The target was the FeoA-like domain-containing protein from Rhodospirillaceae, annotated as a ferrous iron transporter, and the starting design was a helical minibinder of 93 residues. All structures and binding outcomes here came from computer prediction, and none from a laboratory measurement.

Target sequence: MTHLSPQTSQGQTAPVTVRALPLGEAREGDVVRVITFRGGGRAVEELLAAGLTPGRVCSVAGMGPGGAVLVDFEGRRLAIGGNVARDIWVRLVGA

Starting design: MSGLSPEELIELFAEVAEILMEISPGFALSLRIKIKLMRKNPTLENIELYLIDLIAIIDIVNDMYDDPEIKERLSIARKKAEELLRGVREKMQ

The two are predicted to dock like this:
């Protein structure tokens, strides 16, 4: 069980690491890029039709009960329910 | 070779999408969309971003599913993605 001051200096070549999180775990003010969706069918089709496509950059305008998320992109505002937001994977932009 | 081939990149994404179609059509669909985006604008900057996203998707799937056949196939694809990403980053230095 490793306590480490030097996080990645354990003597092995570190694999590429990507900090991805579910959109429902984002915070107000975060700028994120959509990576992928878990699940399929109608929910994903509705997200794509709304413009929340892979690669889209959004800002998180607010959080609601149950993990609901309000996102802004391209002059639009989209409300996403918590059950759907946990299936949208994003990464922080600019890190 | 010069280390960057759009066709090799697109083939890798298509292979992973095919694997993922049996697990989650949403994961597969997001990769197919990235293939379309790469064909439209295959800059080094975009290729780096898409490779990072591919690796992230593989890692997300591996955390969610304990299918050793799927893990083995994704492991091969992940190694290819890491190699391509390293090459892209070296060209950007």
């Amino acid at each position: 069980m490793t306590h480490l001051s030097p996080q990645t200096s354990q003597g092995q070549t570190a694999p590429v690491t990507v900090r991805a999180l579910p959109l429902g775990e984002a915070r107000e003010g975060d700028v994120v890029r959509v990576i992928t969706f878990r699940g399929g069918g109608r929910a994903v089709e509705e997200l794509l039709a709304a413009g929340l496509t892979p690669g889209r950059v959004c800002s998180v305008a607010g959080m609601g009960p149950g993990g609901a998320v309000l996102v802004d992109f391209e002059g639009r505002r989209l409300a996403i329910g918590g059950n759907v937001a946990r299936d949208i994977w994003v990464r922080l932009v600019g890190a | 070779m010069s280390g960057l081939s759009p066709e090799e990149l697109i083939e890798l994404f298509a292979e992973v999408a095919e694997i993922l179609m049996e697990i989650s059509p949403g994961f597969a669909l997001s990769l197919r969309i990235k293939i379309k985006l790469m064909r439209k604008n295959p800059t080094l900057e975009n290729i780096e971003l898409y490779l990072i996203d591919l690796i992230a998707i593989i890692d997300i799937v591996n955390d969610m599913y304990d299918d050793p056949e799927i893990k083995e196939r994704l492991s091969i694809a992940r190694k290819k993605a890491e190699e391509l990403l390293r090459g892209v980053r070296e060209k950007m230095q």

The binder met the target with three helices. On helix 2, Phe27 and Ser30 lay against the target strand carrying Thr36 and Phe37, while Ile33 reached target Leu48 and Pro54. Helix 3 set Ile52, Ala56, Ile57, Ile60 and Met64 across a surface including target Val18, Ile35 and Trp89, and its Asp53 formed a salt bridge with target Arg91. On helix 4, Arg78, Glu82 and Leu85 gathered around target Val16. Each step below altered the incumbent, the best design up to that point.

## Step 1: Ile33 to Lys

Predicted affinity after Ile33 to Lys stood far below that of the incumbent. The isoleucine had rested against target Leu48 and Pro54, and the variant could not be placed reliably on the target. A charged amine was probably a poor match for that nonpolar patch.

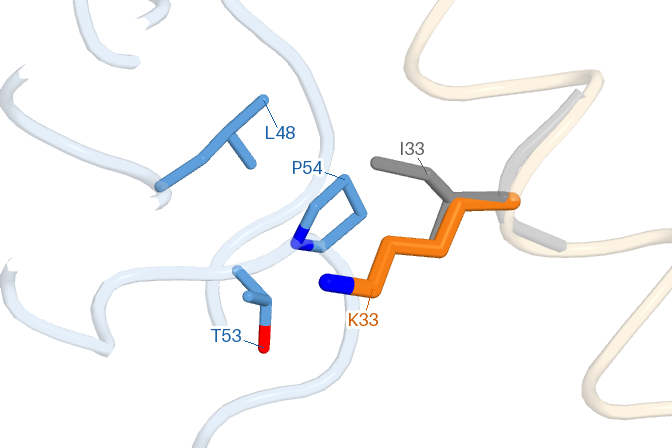
Ile33 to Lys, laid onto the earlier pose near target Leu48 and Pro54, with the old side chain gray, the new one orange and target residues blue. These views use one predicted model apiece and draw its polar contacts as dashes; the discussion ignores those that don't recur across predictions.

## Step 2: Met64 to Phe

Met64 to Phe was a predicted improvement on the incumbent and was carried forward. Both side chains, on helix 3, touched target Arg38 and Trp89. A flat, rigid ring may have fitted against the arginine and the indole better than flexible methionine did. Elsewhere, binder Ile33 lost touch with target Leu48.

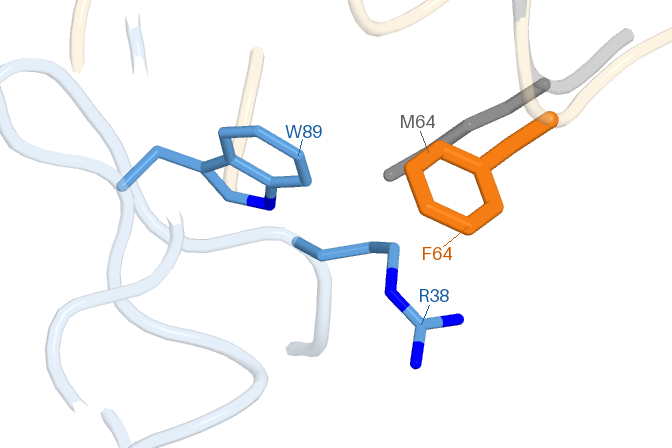
Met64 to Phe beside target Arg38 and Trp89.

## Step 3: Phe27 to Arg and Phe64 to Leu

With Phe27 to Arg and Phe64 to Leu, modelled binding went down sharply, and no dependable pose emerged. Phe27 had covered target Thr36, Phe37 and Arg38, and Phe64 had met that arginine and target Trp89. Both rings were removed at once, and a positive charge was introduced near target Arg38, so any of these changes could have contributed.

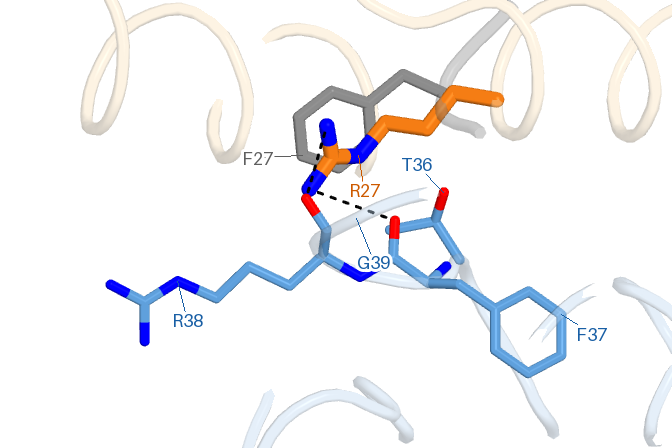
Phe27 to Arg with target Thr36, Phe37, Arg38 and Gly39.

## Step 4: Ile33 to Leu and Ala56 to Gly

As a result of Ile33 to Leu and Ala56 to Gly, much of the predicted affinity was lost, and the binder's placement became uncertain. Ile33 had touched target Pro54, and Ala56 had sat against target Val18 and Ile35. Glycine removed that methyl group and may have loosened helix 3, although the altered branching at position 33 could also have mattered.

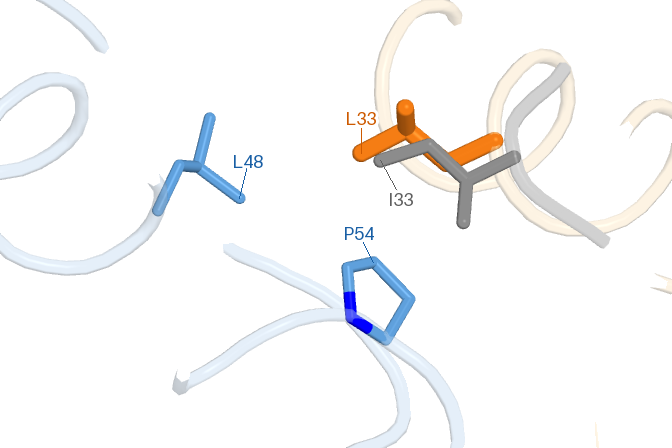
Ile33 to Leu near target Leu48 and Pro54.

## Step 5: Ile57 to Thr and Glu82 to Ile

Ile57 to Thr with Glu82 to Ile made about no difference to predicted complex formation, and the incumbent stayed. The smaller threonine only grazed target Ile35 and Thr36. Ile82 lost steady contact with target Val16, and binder Arg78 lost its hydrogen bond to that residue's backbone. Gains elsewhere, including a hydrogen bond from binder Ser30 to the backbone of target Phe37, may have compensated.

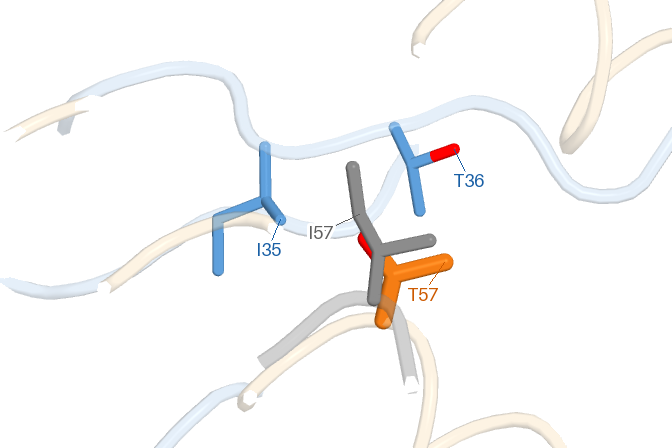
Ile57 to Thr beside target Ile35 and Thr36.

## Step 6: Ser30 to Val

Frankly, the Ser30 to Val mutant looked like a large setback in the prediction. The serine hydroxyl had been positioned to hydrogen-bond with target Thr36, and with valine no trustworthy complex was found. Valine has no hydroxyl and is bulkier, so this close approach to the strand probably needed a small polar residue.

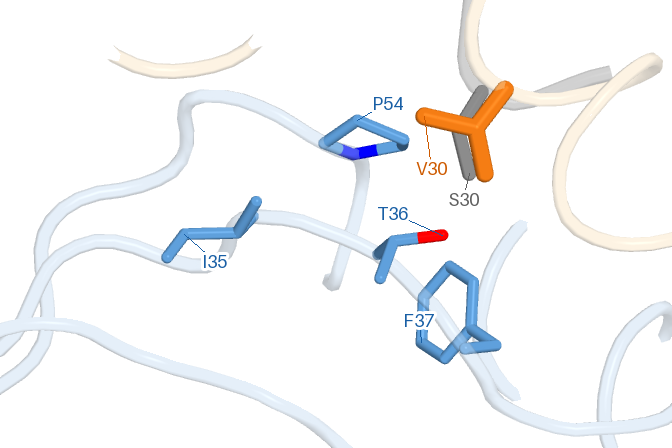
Ser30 to Val among target Ile35, Thr36, Phe37 and Pro54.

## Step 7: Ile57 to Leu and Phe64 to Tyr

Computed affinity after Ile57 to Leu and Phe64 to Tyr stood about level with that of the incumbent, which was retained. Leucine preserved the contacts with target Ile35 and Thr36, while tyrosine kept target Trp89 but left Arg38. New contacts, among them binder Phe27 with target Trp89, may have balanced that loss.

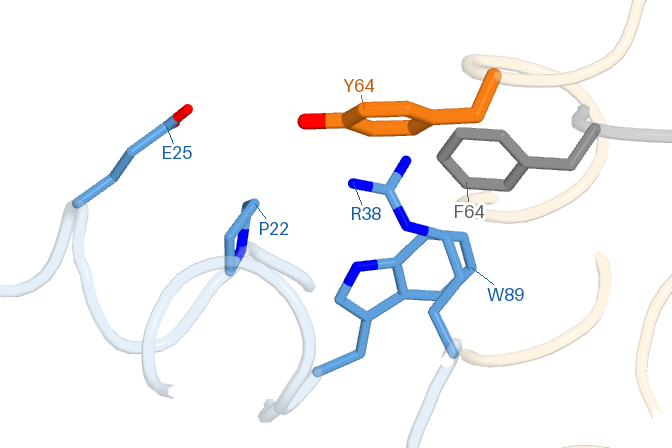
Phe64 to Tyr with target Pro22, Glu25, Arg38 and Trp89.

## Step 8: Glu82 to Met

Glu82 to Met was a predicted regression from the incumbent. Methionine still touched target Val16, but binder Ile55 and Arg78 both lost hold of that residue, and binder Ile52 parted from target Arg91. The glutamate, one helical turn from Arg78, may have helped to orient the arginine, whose hydrogen bond had also vanished in step 5.

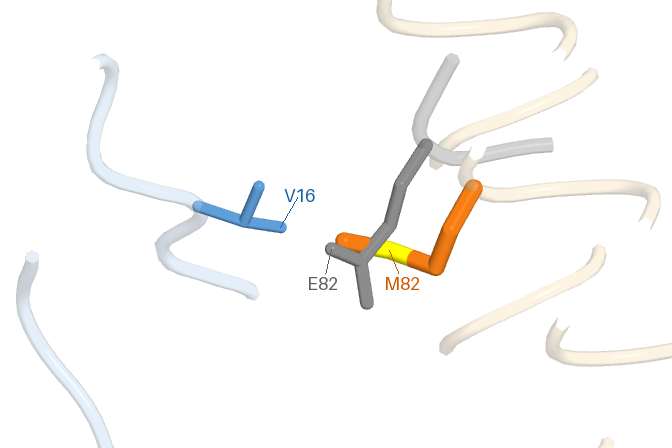
Glu82 to Met next to target Val16.

## Step 9: Ser30 to Trp and Arg78 to Met

Under Ser30 to Trp and Arg78 to Met, expected binding fell steeply, leaving no credible pose. Ser30 had hydrogen-bonded to target Thr36, and Arg78 to the backbone of target Val16. Since valine alone had been so costly at position 30, the much larger tryptophan was a likely cause, but the effect of Met78 was not separated.

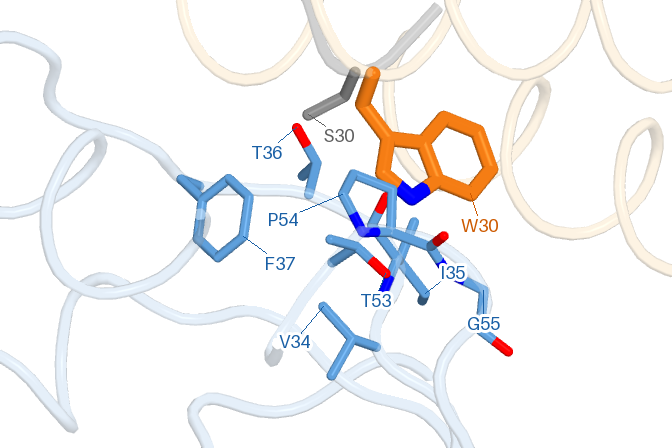
Ser30 to Trp, laid onto the earlier pose among target Ile35, Thr36, Phe37 and Pro54.

## Step 10: Ala14 to Val and Phe27 to Tyr

Following Ala14 to Val and Phe27 to Tyr, predicted affinity was lost. Binder position 14, on helix 1, had no lasting target contact in either form. Tyr27 met target Thr36, Phe37 and Arg38 as phenylalanine had, but binder Phe64 slipped off that arginine. The added hydroxyl may have disturbed the neighboring ring, or the valine may have acted through the binder's fold.

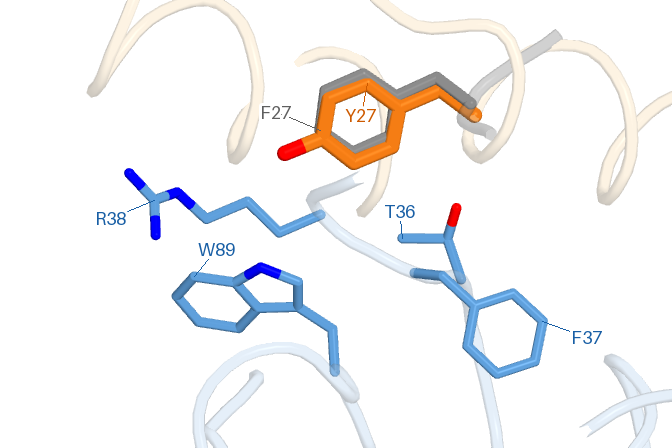
Phe27 to Tyr with target Thr36, Phe37, Arg38 and Trp89.

## Step 11: Phe64 to Tyr

For Phe64 to Tyr alone, the modelled consequence for complex formation was a loss. As in step 7, the ring stayed on target Trp89 and left Arg38. Regained contacts of binder Ile33 and Leu49 did not make up the difference. The hydroxyl seemed to suit this site poorly, and the comparison suggested that Leu57 had offset its cost earlier.

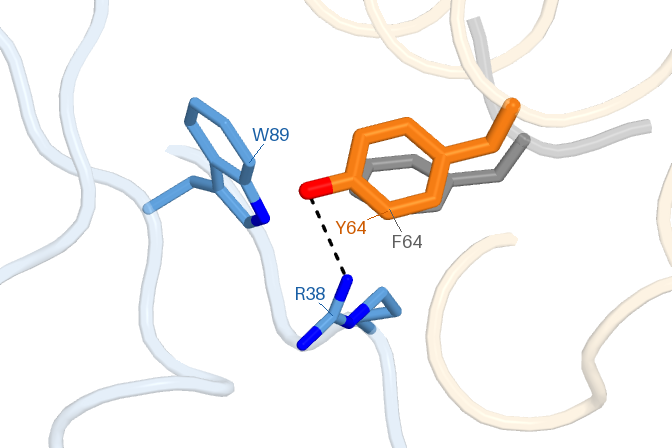
Phe64 to Tyr beside target Arg38 and Trp89.

## Step 12: Met1 to Asn and Lys34 to Tyr

The mutant with Met1 to Asn and Lys34 to Tyr looked like an improvement in the prediction and became the incumbent. Position 1 made no steady target contact before or after. On helix 2, Tyr34 kept the lysine's hydrogen bond to the backbone of target Ile35 and also leaned against target Pro54. Aromatic rings pair well with proline, which made the tyrosine the likelier contributor, though it was not tested alone.

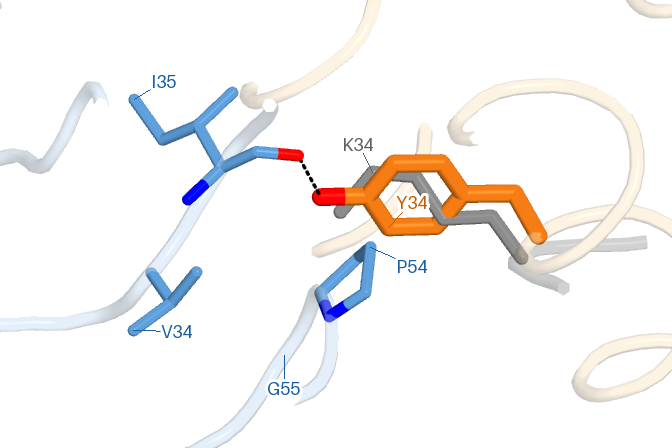
Lys34 to Tyr among target Val34, Ile35, Pro54 and Gly55.

## Step 13: Leu29 to Arg and Glu82 to Leu

Predicted affinity after Leu29 to Arg and Glu82 to Leu stood roughly level with that of the incumbent, and neither replacement was kept. Arg29, on helix 2, retained the leucine's contact with target Leu48 and added a salt bridge to target Glu45. Leu82 fell away from target Val16, as did binder Ile55 and Arg78. A gain at one site may have cancelled a loss at the other.

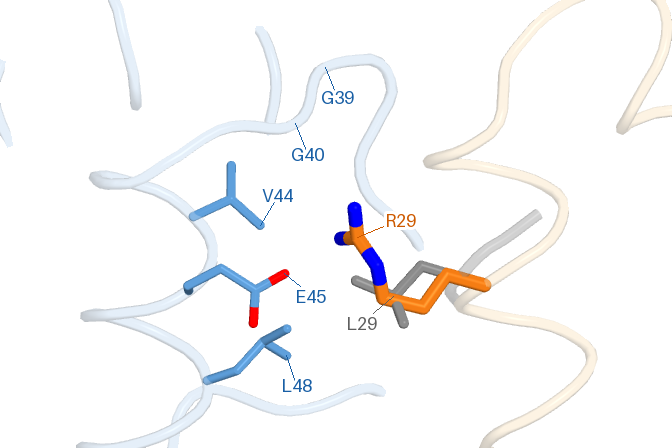
Leu29 to Arg near target Val44, Glu45 and Leu48.

## Step 14: Ser24 to Asn and Asp53 to Ala

Ser24 to Asn with Asp53 to Ala was a computed improvement on the incumbent, and both were carried forward. In the loop before helix 2, serine had hydrogen-bonded to the backbone of target Arg38; asparagine lay against that residue and bonded to the backbone of target Gly39. Ala53 gave up salt bridges with target Arg33 and Arg91 and only brushed target Ile35. Meanwhile, binder Tyr34 gained hydrogen bonds to the backbone of target Val34 and Gly55. Removing the carboxylate may have let the surfaces settle closer, but neither replacement was isolated.

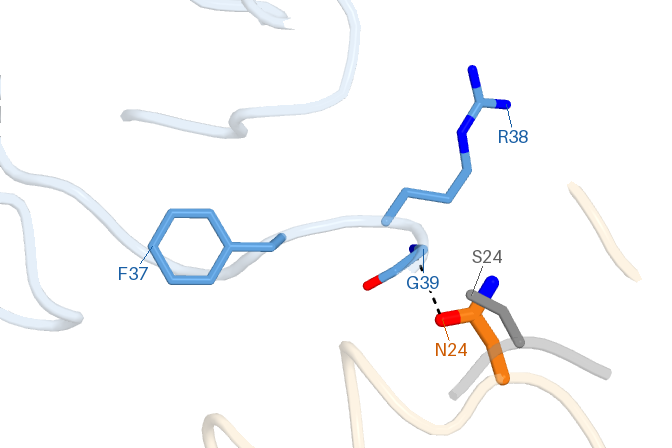
Ser24 to Asn beside target Phe37, Arg38 and Gly39.

## Step 15: Leu37 to Met and Leu85 to Pro

With Leu37 to Met and Leu85 to Pro, predicted binding went down a long way. Binder position 37 only skimmed target Pro54 in either form. Pro85 lost the leucine's contact with target Val16, binder Glu82 left that valine too, and binder Arg86 lost a hydrogen bond to the backbone of target Ala14. Proline probably distorted helix 4, which would explain the neighbors letting go.

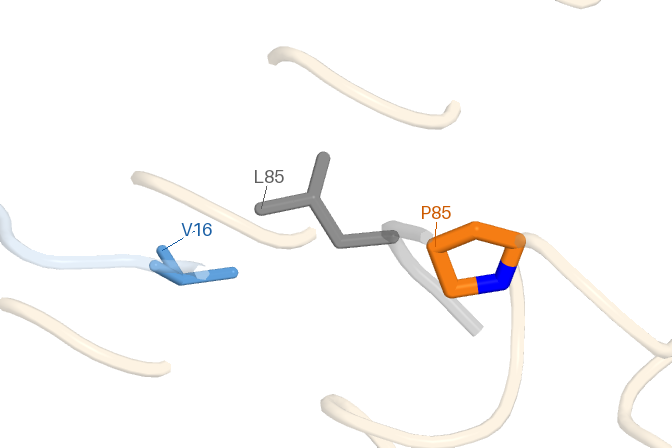
Leu85 to Pro near target Val16.

## Step 16: Tyr34 to Leu and Leu85 to Ser

As a result of Tyr34 to Leu and Leu85 to Ser, modelled affinity was lost, and the binder adopted a different pose. Leu34 touched target Leu48, giving up the tyrosine's contact with target Pro54 and its hydrogen bonds to the target backbone. Ser85 had no stable partner. Losing either the polar anchor or the nonpolar cover on target Val16 could have prompted the shift.

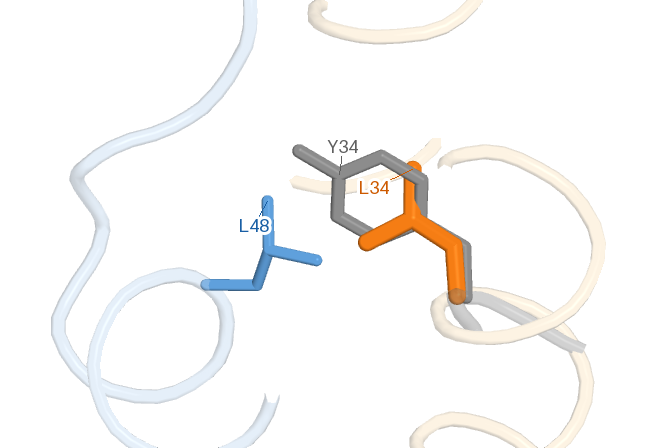
Tyr34 to Leu near target Leu48, with the old binder laid onto the new pose.

## Step 17: Ile57 to Tyr

The predicted consequence of Ile57 to Tyr for complex formation was a severe loss, with no reliable placement of the binder. Isoleucine had fitted against target Ile35 and Thr36. Threonine and leucine had been tolerated there in paired replacements, so the tyrosine ring was probably too large for the space.

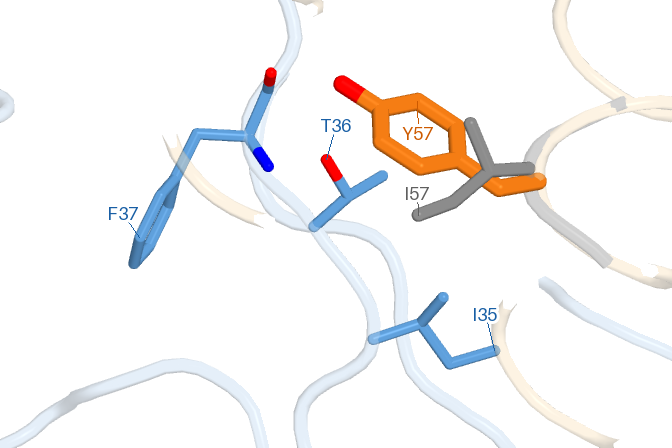
Ile57 to Tyr, laid onto the earlier pose beside target Ile35, Thr36 and Phe37.

## The final design

The best design came from step 14 and carried Met1 to Asn, Ser24 to Asn, Lys34 to Tyr, Asp53 to Ala and Met64 to Phe. It was predicted to bind far better than the start, with a confidently modelled interface.

Final sequence: NSGLSPEELIELFAEVAEILMEINPGFALSLRIYIKLMRKNPTLENIELYLIALIAIIDIVNDFYDDPEIKERLSIARKKAEELLRGVREKMQ

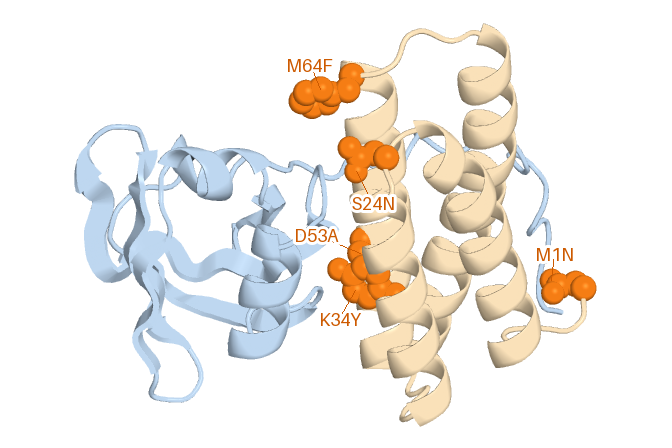
The whole final complex, with the target pale blue, the binder pale orange and the side chains that differ from the start as orange spheres.

## What the target wanted from a binder

The predictions favored a close fit along the target strand from Val34 to Phe37. On the binder, this meant a small hydroxyl at position 30, nonpolar isoleucine at 33 and a compact side chain at 57. Phenylalanine was preferred at 27 and 64, around target Arg38 and Trp89. Tyr34 and Asn24, each adopted with another replacement, supplied hydrogen bonds to the target backbone, while the salt bridges of Asp53 appeared dispensable. Around target Val16, the favored arrangement kept binder Arg78, Glu82 and Leu85.

The clearest things to avoid were valine at binder position 30, lysine at 33, tyrosine at 57 or 64, and methionine at 82. Paired replacements also argued, less directly, against arginine at 27, tryptophan at 30, glycine at 56, leucine at 34, and proline or serine at 85.